Interviewer: The target is a Rap1a immunity protein domain-containing protein from Sphingomonas, possibly just one domain of it. Its sequence is: MKTILMAVALTVTLASPANAAMDVNTFLTKVAALKAKGMRALFSSDIGLLKREAGAAVTQIDAEKKARAKAGQPPLYCSPEGKKMSSDEMIAGLQEIPAAQRGMSLKDGFLRVIARRNPCP

The starting binder is a nanobody, numbered sequentially along its chain: QVQLQESGGGLVMTGGSLRLSCAVSGRTFSLDLYAWFRQAPGKEREFVSGMVEIFNLAYSADSVKDRFTISRDKTKNTVYLQMNSLKPEDTAVYYCAARNTSGAPDSDYAVEGFYWGQGTQVTVSS

A model of the two together, with the target as the first chain:
């Protein structure tokens, strides 16, 4: 009597997508840890990481702004042409977000700060 | 492809002030860390002051803290070192340095990937 080996079906588990953009809480935690290093902060690899994450967030906001304008949709914020926000202003604004809400993406956090400080009429 | 040119060195009396300049040119769009180092005769090159504009990080070595200030003019792409209350022990060749922090290793005073200027002599007399 031949026992038929049941072929174990190879279930392809869905691989988790690459990690999403950094959230506000993680960003603020890493900025605080960086500043706590004092002079050694200047040589930390976290500067490059945080710069890339902030840049990606800004790029996403700019892309959304352009897409809304093209679609004739109302803007998410109204800032004067050429106005720029310093990193200190942005960090302070993110710190005003209640801790329970800091699970939002860095892009959404940046947008909230920009929109609060640049409301549309 | 990055070039750094220091200027503003010279002879100054104890208690005097001097402002060093560093013109940064070439493929500079990715540079985000700017620093000054110095080397006195018979000594190793040492960190003086540095800055990363993102997050407003700027620090000076304890020996020059409160006397030396690093700054940058983005429109001129020029880095400055304001040196006040100069002392004879500040006598050295001062070097401007710059780098991209992306992908840099995490280590103390890592000099890998820095572009360097040729240096400018500062001499503080009694």
């Amino acid at each position: 009597m031949k026992t038929i080996l049941m072929a174990v079906a190879l279930t392809v588990t869905l691989a988790s997508p690459a990690n999403a953009a950094m959230d506000v809480n993680t960003f603020l935690t890493k900025v605080a840890a960086l500043k706590a290093k004092g002079m050694r902060a200047l040589f930390s690899s976290d500067i490059g990481l945080l710069k890339r994450e902030a840049g990606a967030a800004v790029t996403q906001i700019d892309a959304e702004k352009k897409a809304r304008a093209k679609a004739g949709q109302p803007p998410l914020y109204c800032s004067p042409e050429g106005k720029k926000m310093s990193s200190d202003e942005m960090i302070a604004g993110l710190q005003e977000i209640p801790a329970a809400q800091r699970g939002m993406s860095l892009k959404d956090g940046f947008l909230r700060v920009i929109a609060r400080r640049n409301p549309c009429p | 492809q990055v070039q750094l040119q220091e200027s503003g060195g010279g002879l100054v009396m104890t208690g005097g002030s001097l402002r060093l300049s560093c013109a940064v040119s070439g493929r500079t769009f990715s540079l985000d860390l700017y620093a000054w180092f110095r080397q006195a005769p018979g000594k190793e090159r040492e960190f003086v002051s540095g800055m990363v504009e993102i997050f407003n990080l700027a620090y000076s070595a304890d020996s020059v803290k409160d006397r030396f200030t690093i700054s940058r003019d983005k429109t001129k792409n020029t880095v400055y070192l304001q040196m006040n209350s100069l002392k004879p022990e500040d006598t050295a060749v001062y070097y401007c340095a710059a780098r991209n922090t992306s992908g840099a290793p995490d280590s103390d005073y890592a000099v890998e990937g820095f572009y360097w200027g040729q240096g400018t002599q500062v001499t503080v007399s009694s």

What is the site like?

Designer: It is mostly helical. The target offers hydrophobic patches around Met39, Leu42 and Phe43 and around Val31, Leu34, Ile47 and Leu50, alongside charged Arg40, Lys51, Arg52 and Asp88. All structures and outcomes here are computed predictions, with no measured affinities behind them. Each trial is compared with the reference, the best design so far.

Interviewer: The first trial makes Val52→Ala in the binder's CDR2 and Ser102→Arg in CDR3. What happens?

Designer: Predicted affinity is essentially unchanged, so neither is kept. Val52 rests against target Ile47, whereas the smaller alanine only grazes it and Leu42. Arg102 puts a positive charge near target Arg52, with no evident net penalty.

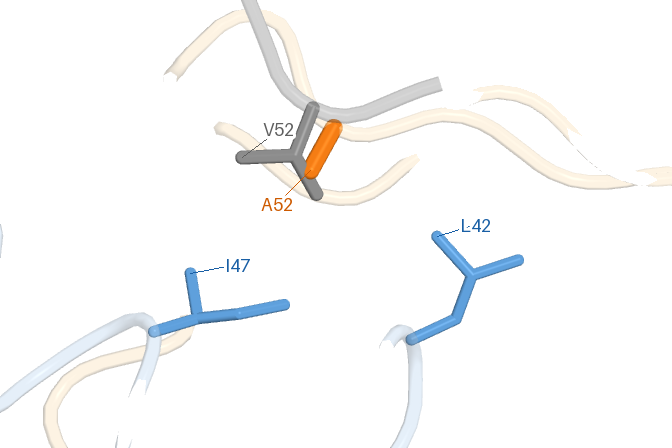
Val52→Ala beside target Leu42 and Ile47, with the old side chain gray, the new one orange and target residues blue. Throughout, dashed lines are the polar contacts of just the one model drawn; only those that persist from model to model count as bonds in the text.

Interviewer: How about Gly50→Met, Val52→Ser and Phe55→Ser, all in CDR2?

Designer: They underperform badly in silico, and the variant cannot be placed reliably. In the reference, Phe55 lies against target Phe27, Val31 and Leu50, Val52 meets Ile47, and Gly50 skims Leu42. Serines probably cover those hydrophobic surfaces poorly, though the methionine may contribute too.

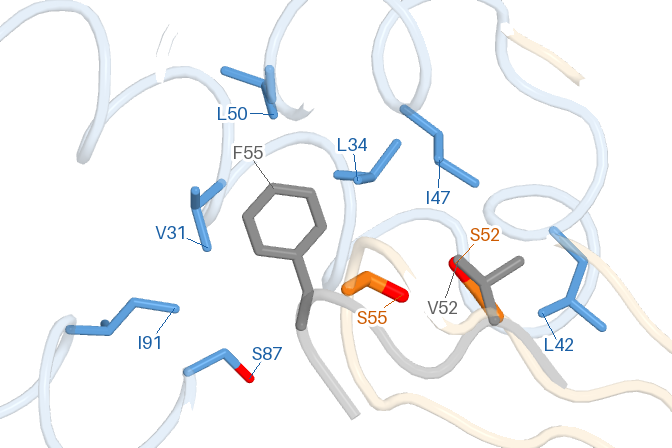
Phe55→Ser and Val52→Ser, overlaid on the reference pose, near target Leu34, Ile47 and Leu50.

Interviewer: And Phe29→Ser in CDR1, with Ile54→Phe in CDR2 and Ser102→Arg?

Designer: This set is expected to enhance affinity and becomes the reference. Phe54 keeps isoleucine's contact with target Lys51 and adds a backbone hydrogen bond to Ser87, while binder Phe55 now reaches target Leu34 and Ile47. Position 29 has no stable contact either way, and Arg102 again approaches target Arg52. The larger ring is a plausible contributor, but is not tested alone.

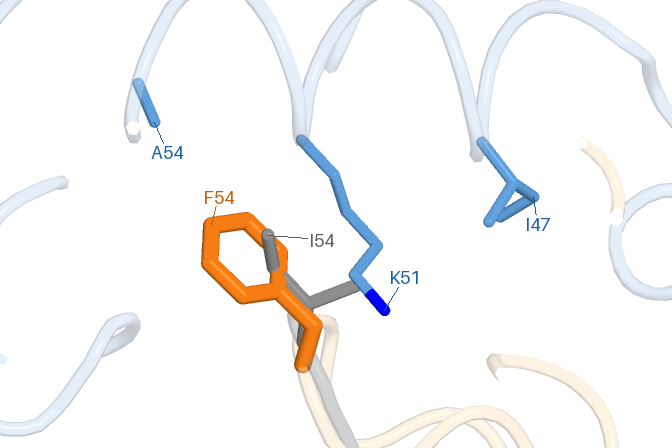
Ile54→Phe with target Ile47, Lys51 and Ala54.

Interviewer: What do Leu31→Ile in CDR1 and Phe55→Leu do?

Designer: The pair outperforms the reference in silico, and both carry forward. Leu55 only brushes the hydrophobic patch that phenylalanine pressed against. However, Ile31, unlike the leucine before it, makes a backbone hydrogen bond to target Lys51, as does binder Ser29. Binder Phe54 gains target Leu50, and binder Arg99 bonds to the backbone of target Leu42. The loops may settle better overall, despite some lost CDR3 contacts.

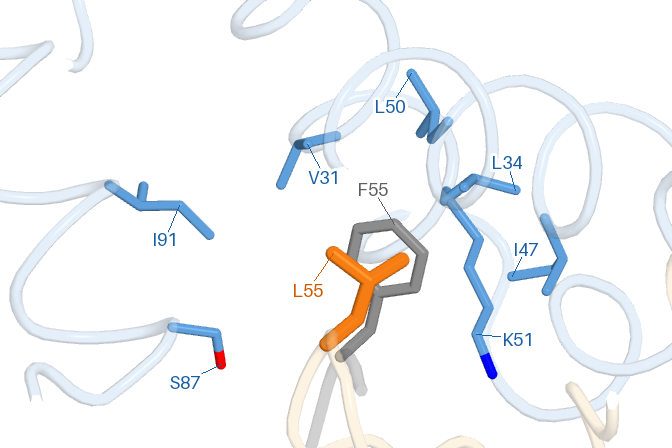
Phe55→Leu among target Val31, Leu34, Ile47 and Leu50.

Interviewer: Suppose we take Asp32→Asn in CDR1 with Leu55→Arg.

Designer: That is expected to reduce affinity sharply, and no dependable pose emerges. Asp32 had been lying against target Ile47, and Leu55 beside the Val31 and Leu34 patch. Arginine would bring a charge into largely nonpolar surroundings, while asparagine removes a negative charge near a basic stretch of the target. Either could be costly.

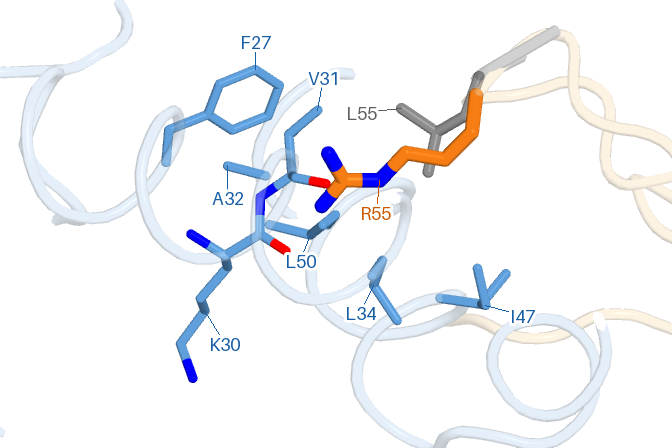
Leu55→Arg, overlaid on the reference pose, near target Phe27, Val31, Leu34 and Leu50.

Interviewer: What about Tyr34→Leu in CDR1, Val52→Ala, and Pro105→Ser in CDR3?

Designer: Together they outperform the reference in silico and replace it. Positions 34 and 105 have no lasting target contact before or after, and Ala52 keeps target Ile47 while giving up Leu42. Elsewhere, binder Asp32, Phe54 and Thr101 gain packing on target Gly48, Ala54 and Arg52, respectively. The benefit may be indirect, through loop shape, since the replaced residues' own contacts do not explain it.

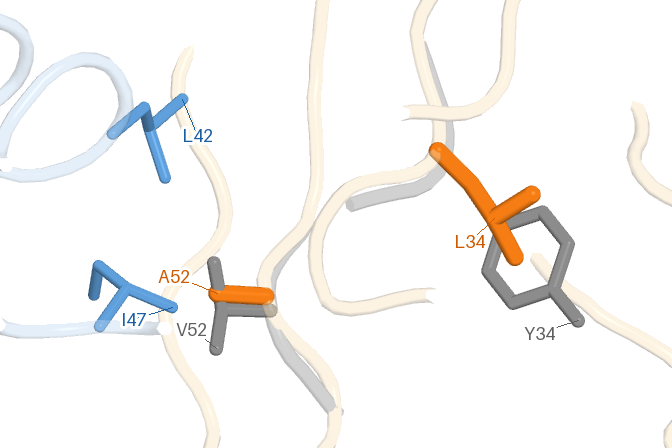
Val52→Ala and Tyr34→Leu, shown with target Leu42 and Ile47.

Interviewer: How does Tyr59→Leu in CDR2 fare, with Arg99→Lys and Ser107→Ala in CDR3?

Designer: A large reduction in affinity is expected. Leu59 still covers target Gly38, Met39 and Leu42, but Lys99 loses arginine's hydrogen bond to the Leu42 backbone, and position 107 loses its light touch on target Phe43. Binder Asp32 trades target Ile47 and Gly48 for a salt bridge with Lys51. Lysine may be unable to mimic arginine's broad hydrogen-bonding group.

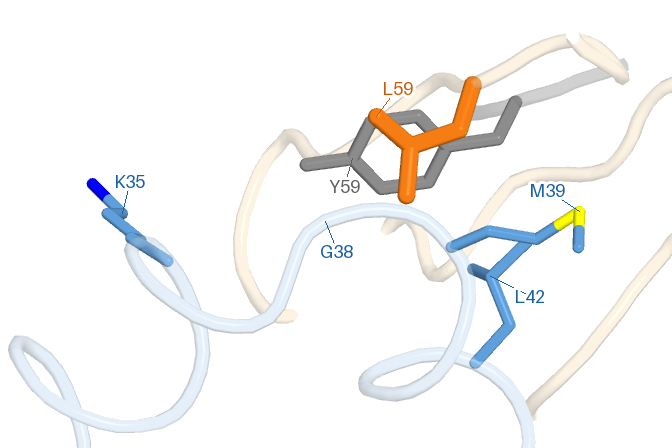
Tyr59→Leu beside target Gly38, Met39 and Leu42.

Interviewer: Take Ala52→Tyr and Tyr59→Ala, plus Tyr109→Met in CDR3.

Designer: In silico, that variant underperforms by a wide margin. Tyr52 adds contact with target Leu42, but Ala59 no longer reaches Gly38, and Met109 abandons Met39 and Phe43. Binder Ile31 and Asp32 also lose hydrogen bonds. A flat aromatic ring at 109 probably covers its patch better than a flexible chain, though bulk at 52 could also be disruptive.

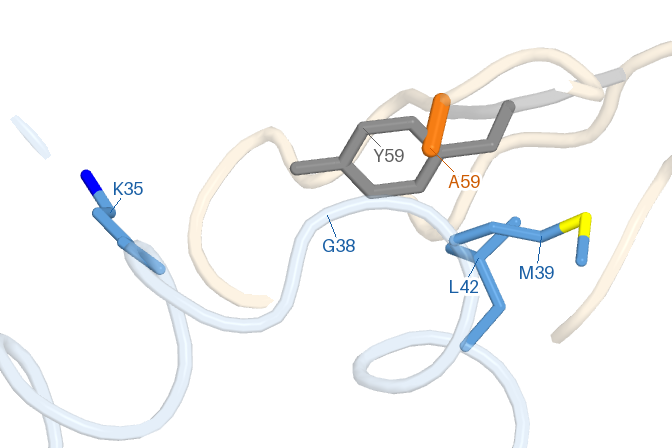
Tyr59→Ala with target Gly38, Met39 and Leu42.

Interviewer: What comes of Leu33→Trp in CDR1 and Asp106→His in CDR3?

Designer: They are expected to reduce affinity greatly. Trp33 retains the packing on target Leu42 and adds a hydrogen bond to its backbone. His106, however, loses aspartate's hydrogen bonds to the side chain and backbone of target Ser45, which a small carboxylate is well suited to accept. Binder Asp32 also leaves target Gly48, and Ala52 leaves Ile47.

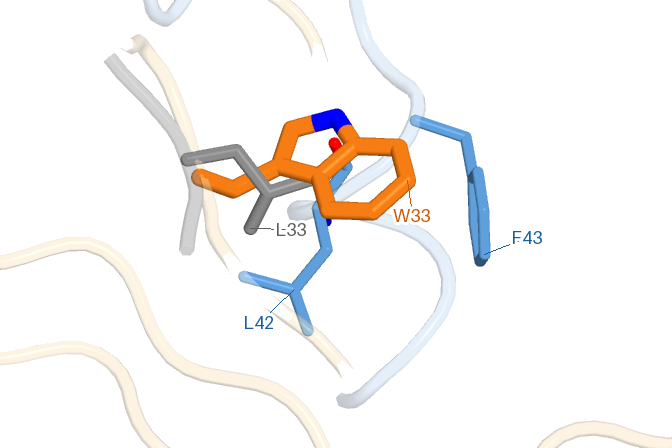
Leu33→Trp next to target Leu42 and Phe43.

Interviewer: And Leu55→Ile, Arg99→Lys and Tyr109→Ser?

Designer: This combination underperforms in silico. Ile55 sits more firmly on target Leu34 than leucine did, but Lys99 again misses the Leu42 backbone, and Ser109 leaves Met39 and Phe43. Binder Asp32 again switches to a salt bridge with target Lys51, which apparently does not compensate.

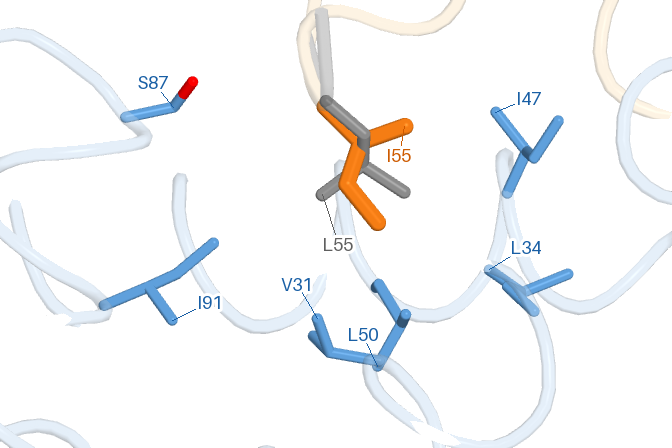
Leu55→Ile near target Val31, Leu34, Ile47 and Leu50.

Interviewer: What is the outcome of Leu57→Asp in CDR2, with Arg102→Asn and Ala104→Gly in CDR3?

Designer: They are expected to reduce affinity substantially. Leu57 lies along target Lys35, yet aspartate makes no stable contact despite its opposite charge. Asn102 and Gly104 only graze target Arg52 and Ser45, where their predecessors packed. Removing the like-charge pairing at 102 brings no rescue, perhaps because the lost packing matters more.

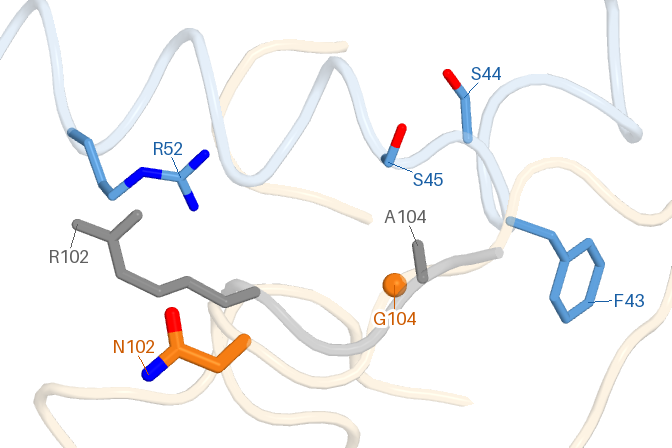
Ala104→Gly and Arg102→Asn near target Ser45 and Arg52.

Interviewer: How about Asp32→Asn with Leu55→Thr?

Designer: The pair falls far behind, underperforming the reference in silico. Asn32 stays on target Gly48 but loses the hydrogen bond to its backbone and the contact with Ile47. The shorter, more polar Thr55 disengages from its patch, and binder Thr101 and Arg102 leave target Arg52. The damage extends well beyond the replaced positions.

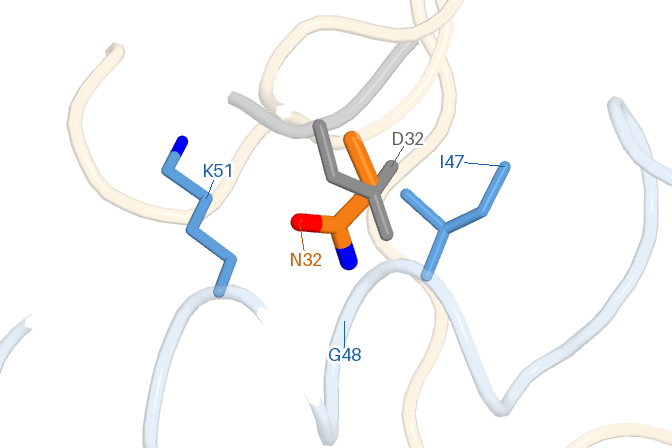
Asp32→Asn beside target Ile47, Gly48 and Lys51.

Interviewer: And Gly50→Arg with Leu55→Asn?

Designer: Affinity is expected to be much reduced, with no trustworthy pose to inspect. Gly50 sits close to target Leu42, where a long charged side chain may be hard to accommodate. Asparagine is near leucine in size, but its amide is probably a poor match for target Val31, Leu34 and Leu50.

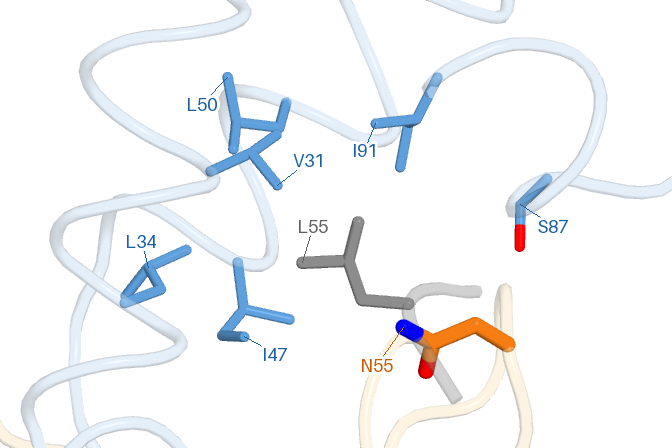
Leu55→Asn, overlaid on the reference pose, near target Val31, Leu34, Ile47 and Leu50.

Interviewer: What happens with Ser29→Thr in CDR1 and Thr101→Arg in CDR3?

Designer: They underperform heavily in silico. Thr29 loses the backbone hydrogen bond to target Lys51. Arg101 only brushes target Arg52, where threonine had both packing and a backbone hydrogen bond, and binder Asp32 loses target Ile47 and Gly48. Another positive charge here may be unwelcome, although Arg102 shows that one is tolerated.

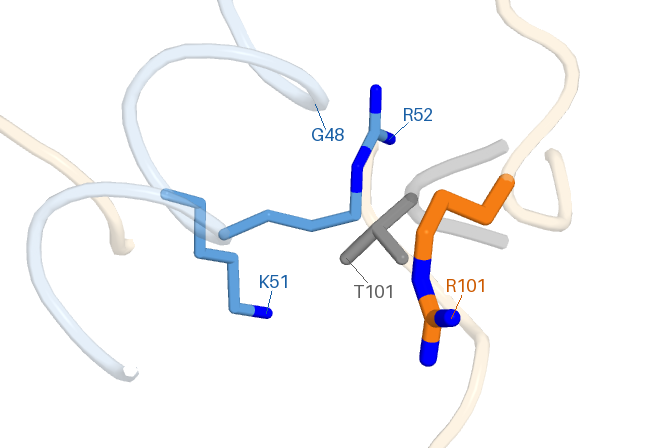
Thr101→Arg with target Gly48, Lys51 and Arg52.

Interviewer: Consider Phe54→Leu, Leu55→Met and Thr101→His.

Designer: The expectation is a steep reduction in affinity. Leu54 keeps target Leu50 and picks up Ile47, but gives up Phe27, Lys51, Ala54 and Ser87. Met55 gains packing on target Val31, Leu34 and Ile91 and a backbone bond to Ser87, and His101 hydrogen-bonds to Arg52, which binder Arg102 leaves. Those gains may not repay the loss of the ring's broad coverage.

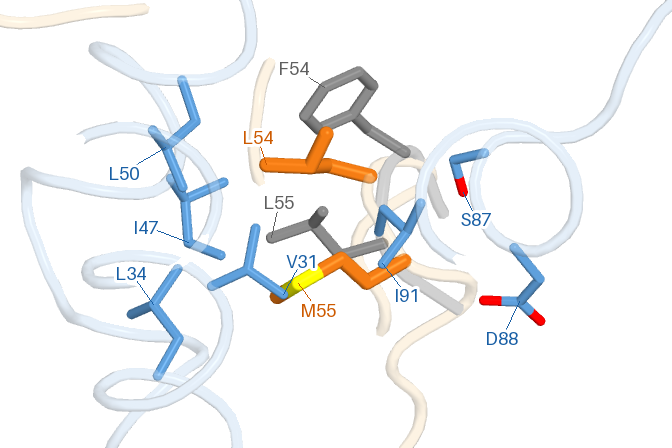
Leu55→Met and Phe54→Leu near target Val31, Leu34, Leu50 and Ile91.

Interviewer: What about Phe54→Trp with Asp106→Val?

Designer: Relative to the reference, this underperforms in silico. Trp54 holds target Leu50, Lys51 and Ser87 but misses Phe27 and Ala54, so a bigger ring does not mean wider coverage. Valine's side chain cannot hydrogen-bond, and it loses target Ser45. Binder Asp108 also loses its salt bridge with target Arg40, suggesting that Asp106 helps position this stretch.

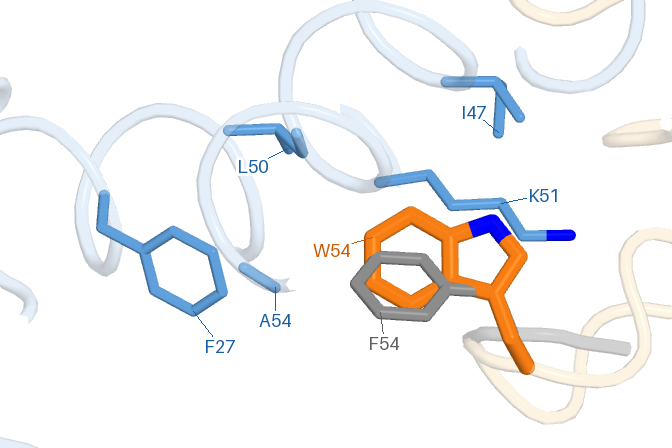
Phe54→Trp among target Phe27, Leu50, Lys51 and Ala54.

Interviewer: And Gly50→Tyr, Leu55→Gln and Tyr109→Leu?

Designer: These are expected to reduce affinity markedly. Tyr50 spreads over target Gly38, Met39, Ala41 and Leu42, and Gln55 meets Leu34 and hydrogen-bonds to the Ile47 backbone. But Leu109 merely skims target Phe43, binder Phe47 loses that residue, and binder Tyr59 loses Leu42. The new tyrosine may be displacing established contacts.

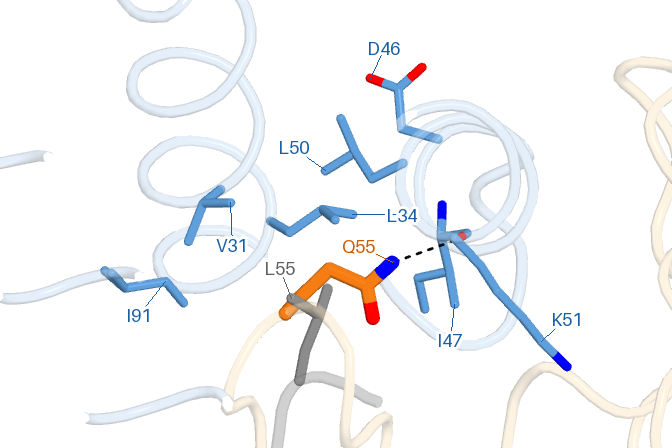
Leu55→Gln near target Leu34, Ile47 and Leu50.

Interviewer: Which design is best overall?

Designer: The one carrying Phe29→Ser, Leu31→Ile, Tyr34→Leu, Val52→Ala, Ile54→Phe, Phe55→Leu, Ser102→Arg and Pro105→Ser. It far outperforms the starting design in silico, with a confidently modelled interface: QVQLQESGGGLVMTGGSLRLSCAVSGRTSSIDLLAWFRQAPGKEREFVSGMAEFLNLAYSADSVKDRFTISRDKTKNTVYLQMNSLKPEDTAVYYCAARNTRGASDSDYAVEGFYWGQGTQVTVSS

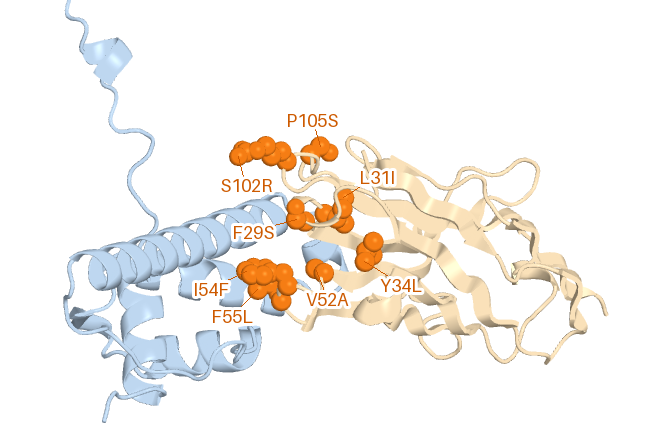
The whole final complex, with the target pale blue, the binder pale orange and side chains that differ from the start as orange spheres.

Interviewer: So what does this target want from a binder?

Designer: Replacements come in groups, so single-position preferences are inferences. The predictions favor aromatic and hydrophobic cover for target Met39, Leu42 and Phe43, supplied by binder Leu33, framework Phe47, Tyr59 and Tyr109. They favor phenylalanine at binder position 54, spanning target Phe27, Leu50, Lys51 and Ala54, with leucines at 55 and 57 and small residues at 50 and 52.

Around that core, they favor precise polar pairings from binder to target: Asp32 with Gly48, Asn56 with Asp88, Arg99 with the Leu42 backbone, Asp106 with Ser45 and Asp108 with Arg40. Backbone bonds from binder Ser29 and Ile31 hold target Lys51, while Thr101 and Arg102 rest on Arg52.

The predictions argue against polar or charged residues at 55, bulk at 50, losing the rings at 54 and 109, and replacing Asp32, Arg99 or Asp106. A new contact is expected to help little when established ones are lost with it.